Reading an Antibody Interface on a Ribonuclease P Protein

The starting design is an antibody Fv modelled against the ribonuclease P protein component of an unclassified Anaerolineae bacterium. All structures and binding outcomes here come from computation, and none has been measured.

Target: MERRHRLTCSRQFQEVRRRGRSWSHPLLVLLALGNSLPYSRFGFLVGKRIGKAVMRNRVKRWMREAMRSRLADVFPGWDVVLIARAPIVRADLSNIKQALDSLLRQAGLMPEMPKTPHVTK

Starting design: VH: QVQLQESGPGLVKPSETLSLTCTVSGGSIEIYEWSWIRQPPGKGLEWIGYIDDKGISDYNPSLKSRVTISVDTAKNQFSLNLNSVTAADTAVYYCARESMHIIGPSDYYEYMDVWGQGTPVTVSS VL: DIVMTQSPLSLPVTPGEPASMSCRSSQSLLASNGNNYLDWYLQKPGQSPQLLIYLASNRFSGVSDRFSGSGSGTNFTLKISRVEAEDVGVYYCMQGLEEPLTFGPGTKVDIK

Predicted complex (target, then binder):
């Protein structure tokens, strides 16, 4: 993932957490905050619920890979943080991609997710 | 200002279930993790377990067979049930918020930054 | 479980003077990110615990700069540069590296 697409410092993550909106899945939490940039930036957080260093590194790699596969589909102008939840340790990459797709659609961050139109009755 | 308040019966008979509720005010239960901690009279602190706003939980192995923590996001509350209590379960019970501190681009740490006032529970005949 | 120990268990102090207390863990609390996953709490008489220091050396918001934490690995120290009457209580260290979260037995700080 290109450097311009990465959240790189604690302040950027804290702003997304403080001011952003959140969406939850059993495997992941997605936080999103609008930015003023012509591109979106992504961050990935893994904490003690995930386990020790080997498992945390594995989960980080899978989260980055899942997001990389969707990068072209995400609208520009968003700072996005993904937070791993404990059940992710039993998931595979396919499960994580499905969770990410669900969250991105719920958050309205993907162009392929049509809004349900208001059908006049 | 986020505030936490424990509530429930102060006296429970042996072999019965201890049930406590923590009410969160001045803030949302969302995106945080929530813990129960207890302190027997004149003794130190023991972590019981946690729950997040989506119901993902885990417990201290010493209590896991008897404990359930649940969350009701609509009421902004989370609860503790401890089954089959004995006198050893007599303690002050605290609820606490675990807040995230971002360490870097891929790590975070959680600390208990807001605590309830505590509610004393006595297990006695 | 990570076992936490503290010394001294009782620490009589004189207002205006420095105080120091130790915490030891049964295994290293140093994570791969270079941080030590140790927190300090103060429980004043009749009150619930309050966070003082997180990640071994960071003062929590609103905590006086009289408090400082240091140490790494398995040995940690909390210092009070000038003790005040309001500092009376029990100081607990806690490891946040892995579950179950575990506390030390506490250091009770009292005025002489």
């Amino acid at each position: 993932m290109e450097r311009r697409h990465r959240l790189t410092c604690s302040r950027q993550f804290q702003e997304v957490r403080r001011r952003g909106r959140s969406w939850s899945h059993p495997l992941l939490v997605l936080l999103a905050l609008g930015n003023s940039l012509p591109y979106s930036r992504f961050g990935f957080l893994v904490g003690k619920r995930i386990g020790k260093a080997v498992m945390r590194n594995r989960v980080k790699r899978w989260m980055r890979e899942a997001m990389r596969s969707r990068l072209a589909d995400v609208f520009p102008g968003w700072d996005v943080v993904l937070i791993a939840r404990a059940p992710i340790v039993r998931a595979d990459l396919s499960n994580i991609k499905q969770a990410l797709d669900s969250l991105l659609r719920q958050a309205g961050l993907m162009p392929e997710m049509p809004k349900t139109p208001h059908v006049t009755k | 200002q986020v505030q936490l308040q424990e509530s429930g019966p102060g006296l429970v008979k042996p072999s019965e279930t201890l049930s406590l509720t923590c009410t969160v005010s001045g803030g949302s239960i969302e995106i945080y993790e929530w813990s129960w901690i207890r302190q027997p009279p004149g003794k130190g602190l023991e972590w019981i377990g946690y729950i997040d706003d989506k119901g993902i939980s885990d417990y201290n192995p010493s209590l896991k067979s008897r404990v359930t923590i649940s969350v009701d996001t609509a009421k902004n509350q989370f609860s503790l049930n401890l089954n089959s209590v004995t006198a050893a379960d007599t303690a002050v019970y605290y609820c606490a918020r675990e807040s995230m501190h971002i360490i870097g681009p891929s790590d975070y740490y959680e600390y208990m930054d807001v605590w309830g006032q505590g509610t004393p529970v006595t297990v006695s005949s | 479980d990570i076992v936490m120990t503290q010394s001294p268990l009782s620490l009589p102090v004189t207002p205006g003077e420095p105080a120091s207390m130790s915490c030891r863990s049964s295994q290293s609390l140093l994570a791969s990110n270079g941080n030590n996953y140790l927190d300090w709490y103060l429980q004043k008489p009749g009150q619930s615990p309050q966070l003082l220091i997180y990640l071994a050396s960071n003062r929590f918001s609103g905590v006086s700069d009289r408090f400082s934490g240091s140490g790494s690995g398995t040995n940690f120290t909390l210092k009070i540069s000038r003790v005040e009457a309001e500092d009376v209580g029990v100081y607990y260290c806690m490891q946040g590296l892995e579950e179950p979260l575990t506390f030390g037995p506490g250091t009770k700080v009292d005025i002489k």

Numbering runs sequentially along each chain, without an antibody scheme. The long heavy-chain CDR-H3 loop lies against the target's Phe13, Leu45, Val46 and Ile83. Acidic residues from both chains meet Lys48 and Arg49, while CDR-H2 sits by Arg85. Each candidate is built on and compared with the reference, the best design so far.

Problem: Heavy-chain Ile102 rests on the target's Phe13 and Leu45, and Asp107 pairs with its Lys60. True or false: I102L with D107Y leaves predicted binding about equal.

Solution: False, it is far worse. No reliable pose emerges, so neither substitution can be singled out.

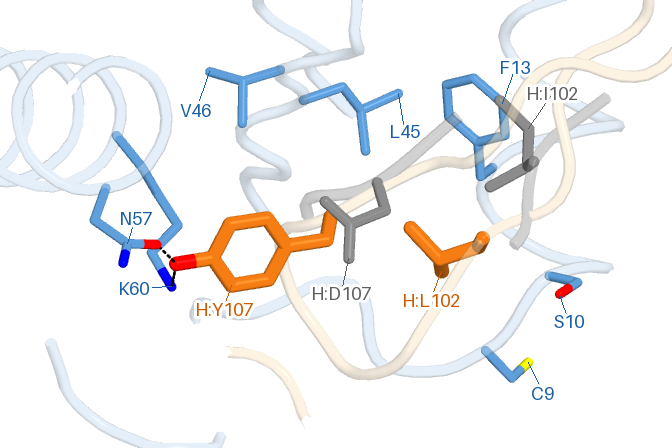
Heavy-chain I102L and D107Y near Phe13, Leu45 and Lys60, with old side chains gray, new ones orange and target residues blue. Only one of the repeated predictions is pictured each time, with dashes for its possible hydrogen bonds; the discussion ignores those that don't recur across predictions.

Problem: Would you expect heavy-chain Y32W, Y50L and D107Y, plus light-chain S32Y, to loosen the hold? Tyr50 lies against the target's Arg49, Asp107 pairs with Lys60, and the other two only graze the surface.

Solution: Yes, the predicted hold is far weaker, again without a dependable pose. D107Y is common to both candidates but is never tested alone.

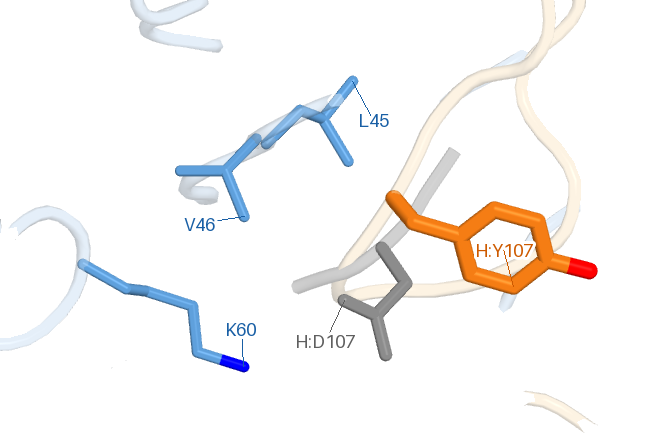
Heavy-chain D107Y beside the target's Leu45, Val46 and Lys60.

Problem: Heavy-chain Asp52 forms a salt bridge with the target's Arg85, and Pro105 skims the patch around Phe13. How does D52Y with P105F compare in predicted affinity?

Solution: It far outperforms the reference and replaces it. Tyr52 lies against the target's Pro26, Arg85 and Pro87 and hydrogen-bonds to the Pro26 backbone, while Phe105 meets Thr8 and Phe13. Both probably bury more surface, though they share the credit.

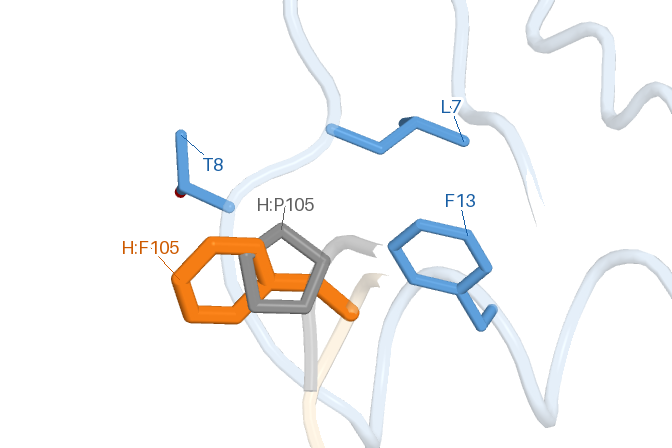
Heavy-chain P105F beside the target's Leu7, Thr8 and Phe13.

Problem: Heavy-chain Phe105 now leans on the target's Thr8 and Phe13. True or false: F105V leaves predicted binding about equal.

Solution: False, it is better, and Val105 carries forward. It keeps both neighbors and adds Cys9, suggesting that a compact hydrophobic group fits better than a large aromatic ring. The gain comes even as heavy-chain Asp107 loses its bridge to Lys60.

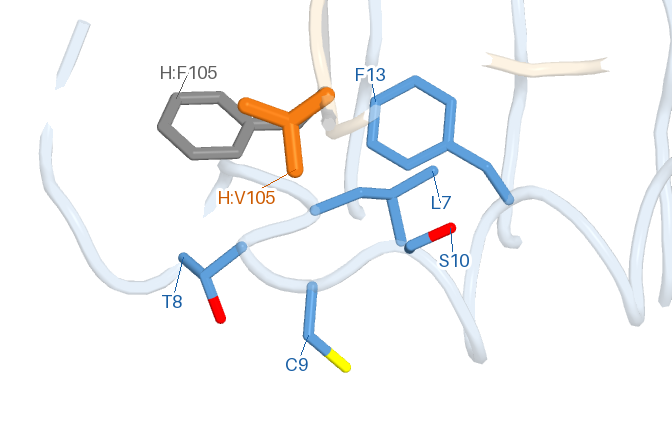
Heavy-chain F105V beside the target's Thr8, Cys9 and Phe13.

Problem: Would you expect heavy-chain Y52E to loosen the hold? In this reference, Tyr52 covers the target's His25, Pro26, Val29 and Arg85 and hydrogen-bonds to the His25 backbone.

Solution: Yes, the computed hold weakens greatly. Glu52 makes a salt bridge with Arg85, as the original aspartate did, but charge seems a poor replacement for the ring's broad contact.

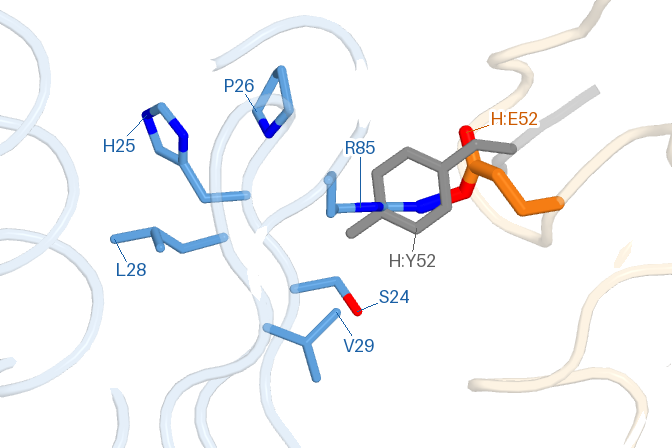
Heavy-chain Y52E among the target's His25, Pro26, Val29 and Arg85.

Problem: How do heavy-chain Y32W, D53V and Y108H, with light-chain Y37G, compare in predicted affinity? Tyr32 grazes the target's Arg17, Asp53 hydrogen-bonds to Ser24, and Tyr37 has no stable partner. Tyr108 lies along Leu45 to Gly47 and Ile83, hydrogen-bonding to Val46, Ala84 and Arg85.

Solution: The candidate falls far short and adopts another pose. Trp32 reaches the target's Arg18, Val53 loses contact, and His108 only brushes Val46 and Lys48. Losing the well-connected Tyr108 is one plausible cause.

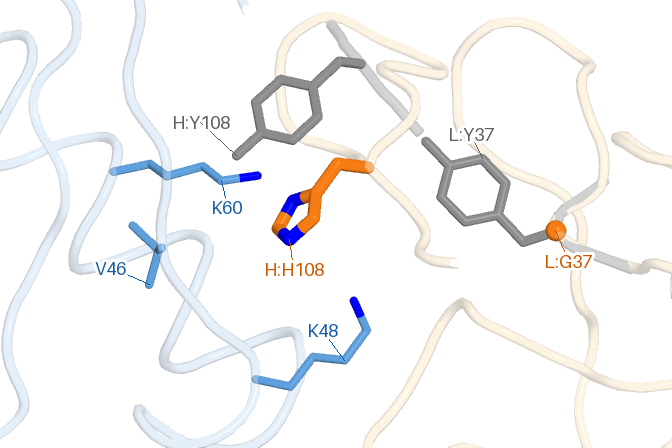
Heavy-chain Y108H and light-chain Y37G near Val46 and Lys48, with the old binder laid onto the new pose.

Problem: Heavy-chain Ser106, like Tyr108, bonds backbone to backbone with the target's Val46. Asp53 holds Ser24, and Ser57 has no steady contact. True or false: D53L, S57W, S106V and Y108N together leave predicted binding about equal.

Solution: False, it is far worse, and the pose shifts. Val106 moves to the target's Phe44 and Arg64, while Asn108 keeps only Leu45 and a bond to Val46. The lost backbone pairing may matter, though nothing isolates it.

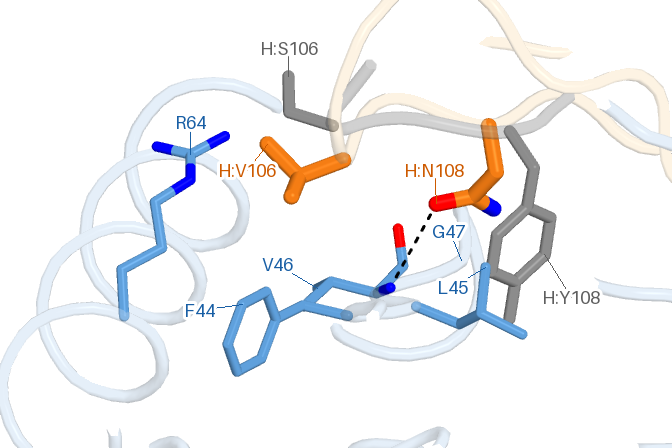
Heavy-chain Y108N and S106V near Phe44, Val46 and Arg64, with the old binder laid onto the new pose.

Problem: Would you expect heavy-chain S106P, Y108H and E110Y, with light-chain G96S, to loosen the hold? Ser106 and Tyr108 grip the target's Val46, Glu110 pairs with Lys48 and Arg49, and Gly96 grazes Lys48.

Solution: Yes, it is predicted to loosen sharply, with no convincing pose. Proline cannot donate a backbone hydrogen bond and tyrosine lacks glutamate's charge, so several explanations are possible.

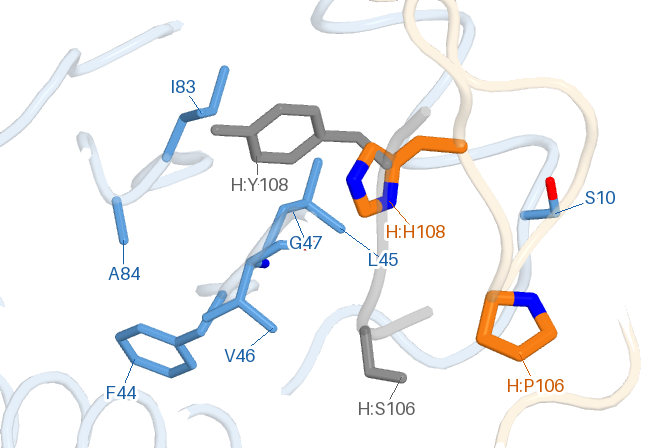
Heavy-chain Y108H and S106P near Leu45, Val46 and Ile83, with the variant laid onto the earlier pose.

Problem: How does heavy-chain E110W alone compare in predicted affinity? It replaces the glutamate bridging the target's Lys48 and Arg49.

Solution: It falls far short, and no trustworthy pose is found. This basic patch probably needs the negative charge, although tryptophan's bulk could also interfere.

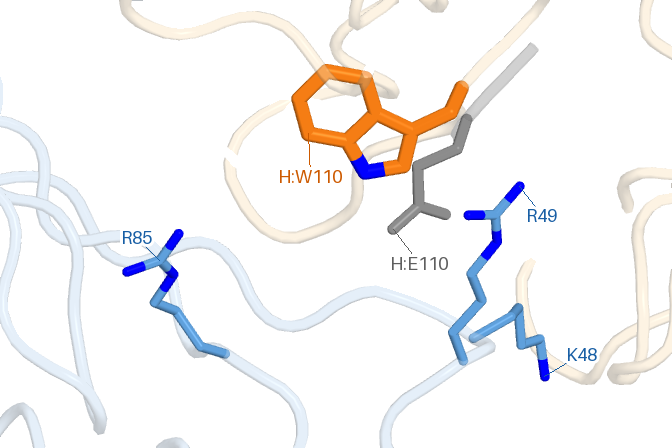
Heavy-chain E110W beside the target's Lys48, Arg49 and Arg85.

Problem: Heavy-chain Gly104 only brushes the target's Ser10 and Phe13. True or false: G104A leaves predicted binding about equal.

Solution: False, it is far worse, with no settled pose. Such light contact cannot explain the drop. The loop may need a backbone shape that glycine adopts easily, or lack room for a methyl group.

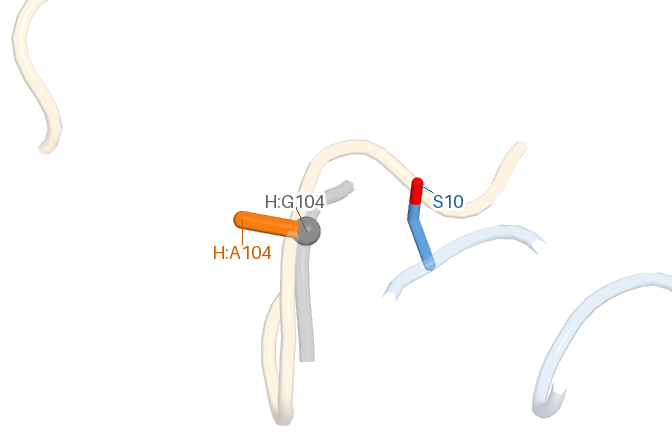
Heavy-chain G104A beside the target's Ser10.

Problem: Would you expect light-chain E99D to loosen the hold? Glu99 rests against the target's Arg49 and forms a salt bridge with it.

Solution: No, the predicted hold tightens, and this becomes the reference. Asp99 keeps the bridge, light-chain Gly96 gains a backbone hydrogen bond to Lys48, and heavy-chain Glu110 gains a bridge to Arg85. The shorter acid may let these neighbors settle closer.

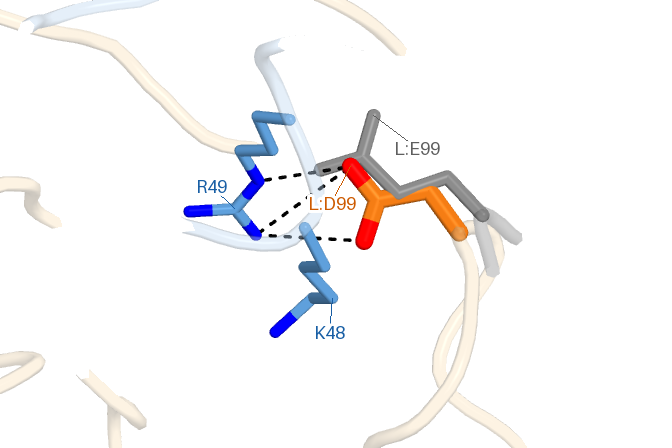
Light-chain E99D beside the target's Lys48 and Arg49.

Problem: How do heavy-chain E33D, I56S, M100I and H101Y compare in predicted affinity? Glu33 pairs with the target's Arg49 and Arg85, Ile56 touches Pro87, Met100 touches Arg17 and Ile83, and His101 has no lasting contact.

Solution: The candidate outperforms the reference, and all four carry forward. Asp33 keeps its bridges, Ser56 stays on Pro87, Ile100 meets Ile83 and bonds through its backbone to Arg17, and Tyr101 skims Gln14. Heavy-chain Tyr32 also gains a hydrogen bond to Arg17. Which substitution helps remains unresolved.

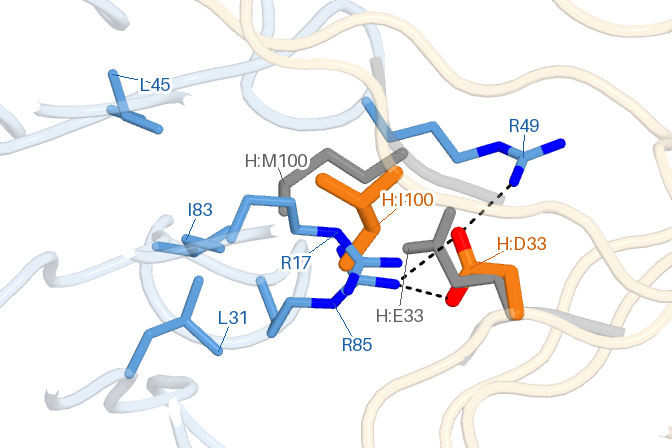
Heavy-chain M100I and E33D near the target's Arg17, Arg49, Ile83 and Arg85.

Problem: Heavy-chain Ile31 sits on the target's Ser22 and Val29. True or false: I31V leaves predicted binding about equal.

Solution: True, and the reference stays. Val31 still reaches Val29, so the Ser22 contact seems dispensable.

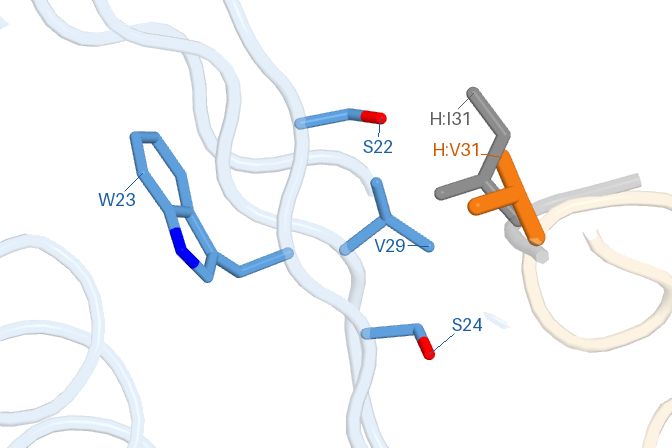
Heavy-chain I31V beside the target's Ser22 and Val29.

Problem: Would you expect heavy-chain Y50Q to loosen the hold? The Tyr50 ring lies against the target's Arg49.

Solution: Yes, the modelled hold is far weaker. Gln50 hydrogen-bonds to Arg49, but heavy-chain Asp33 loses its bridge there and Tyr108 loses its backbone pairing with Val46. The ring may position the arginine for its acidic partners.

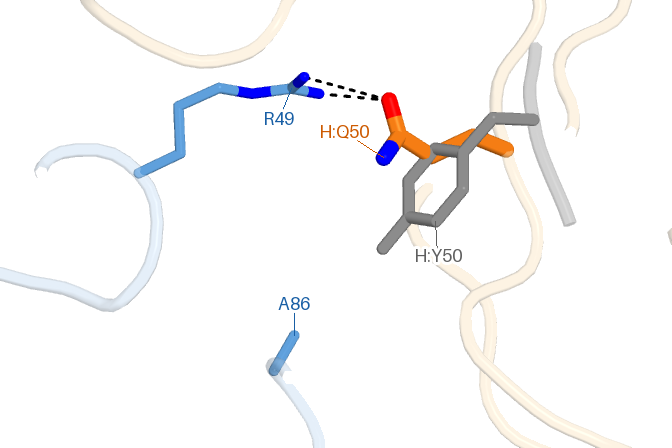
Heavy-chain Y50Q beside the target's Arg49 and Ala86.

Problem: How do heavy-chain Y32F, Y52Q, D53F and G104M compare in predicted affinity? Tyr32, Tyr52 and Asp53 hydrogen-bond to the target's Arg17, His25 and Ser24 respectively, and Gly104 skims Ser10 and Phe13.

Solution: The candidate falls far short. Those bonds disappear, and although Phe53 bonds through its backbone to Arg85, the other new residues hardly reach the target. The result fits the earlier single substitutions at positions 52 and 104.

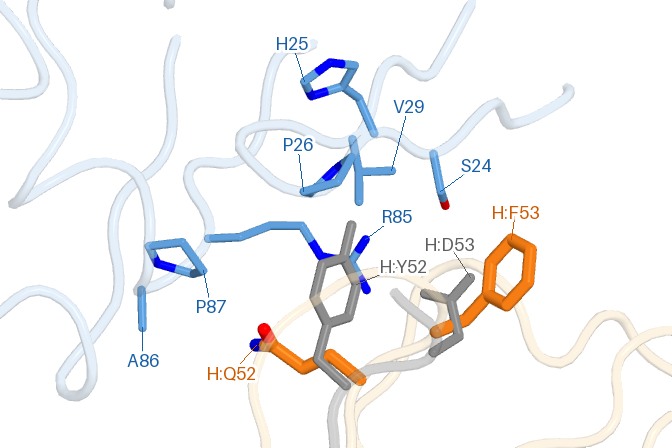
Heavy-chain Y52Q and D53F near the target's Ser24, His25, Pro26 and Arg85.

Problem: Heavy-chain Y50K replaces the ring lying against the target's Arg49. True or false: predicted binding stays about equal.

Solution: False, it is worse. Lys50 puts a positive charge beside Arg49, and heavy-chain Asp33 again loses its bridge there. Neutral glutamine costs even more, so the missing ring probably matters more than repulsion.

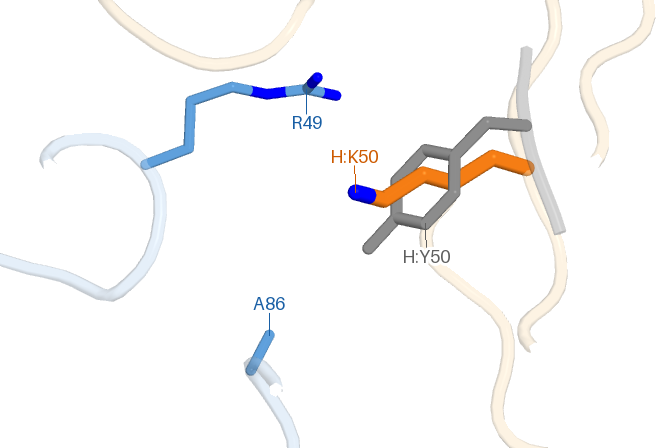
Heavy-chain Y50K beside the target's Arg49 and Ala86.

The best design carries heavy-chain E33D, D52Y, I56S, M100I, H101Y and P105V, plus light-chain E99D. Its interface is confidently modelled, and it is predicted to bind far better than the start.

Final design: VH: QVQLQESGPGLVKPSETLSLTCTVSGGSIEIYDWSWIRQPPGKGLEWIGYIYDKGSSDYNPSLKSRVTISVDTAKNQFSLNLNSVTAADTAVYYCARESIYIIGVSDYYEYMDVWGQGTPVTVSS VL: DIVMTQSPLSLPVTPGEPASMSCRSSQSLLASNGNNYLDWYLQKPGQSPQLLIYLASNRFSGVSDRFSGSGSGTNFTLKISRVEAEDVGVYYCMQGLEDPLTFGPGTKVDIK

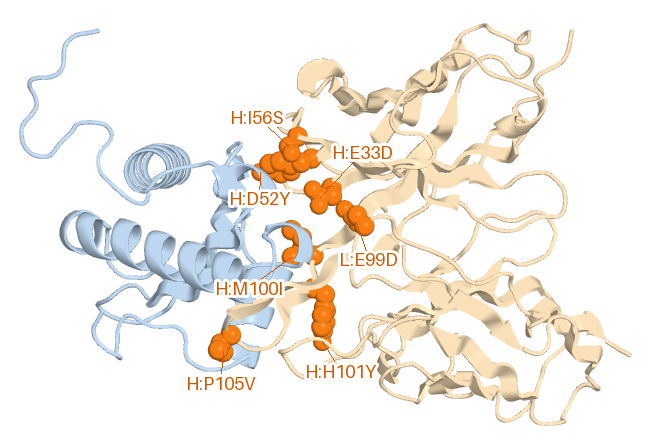
The final complex, with the target pale blue, the binder pale orange and side chains differing from the start as orange spheres.

Against this target, the predictions favor acids around Arg49 and Arg85, supplied by heavy-chain Asp33, Glu98 and Glu110 and light-chain Asp99, where the shorter acid does better. They also favor heavy-chain tyrosines at position 50, against Arg49, and position 52, across Pro26, Val29 and Arg85.

In CDR-H3, they favor compact hydrophobic side chains at 102 and 105 beside the target's Phe13, and glycine at 104. Ser106 and Tyr108 along Val46 look worth keeping, though they are only changed alongside other residues. The things to avoid are trading the rings at 50 or 52 for flexible polar or charged side chains, replacing Glu110 with a bulky neutral residue, and adding any side chain at 104.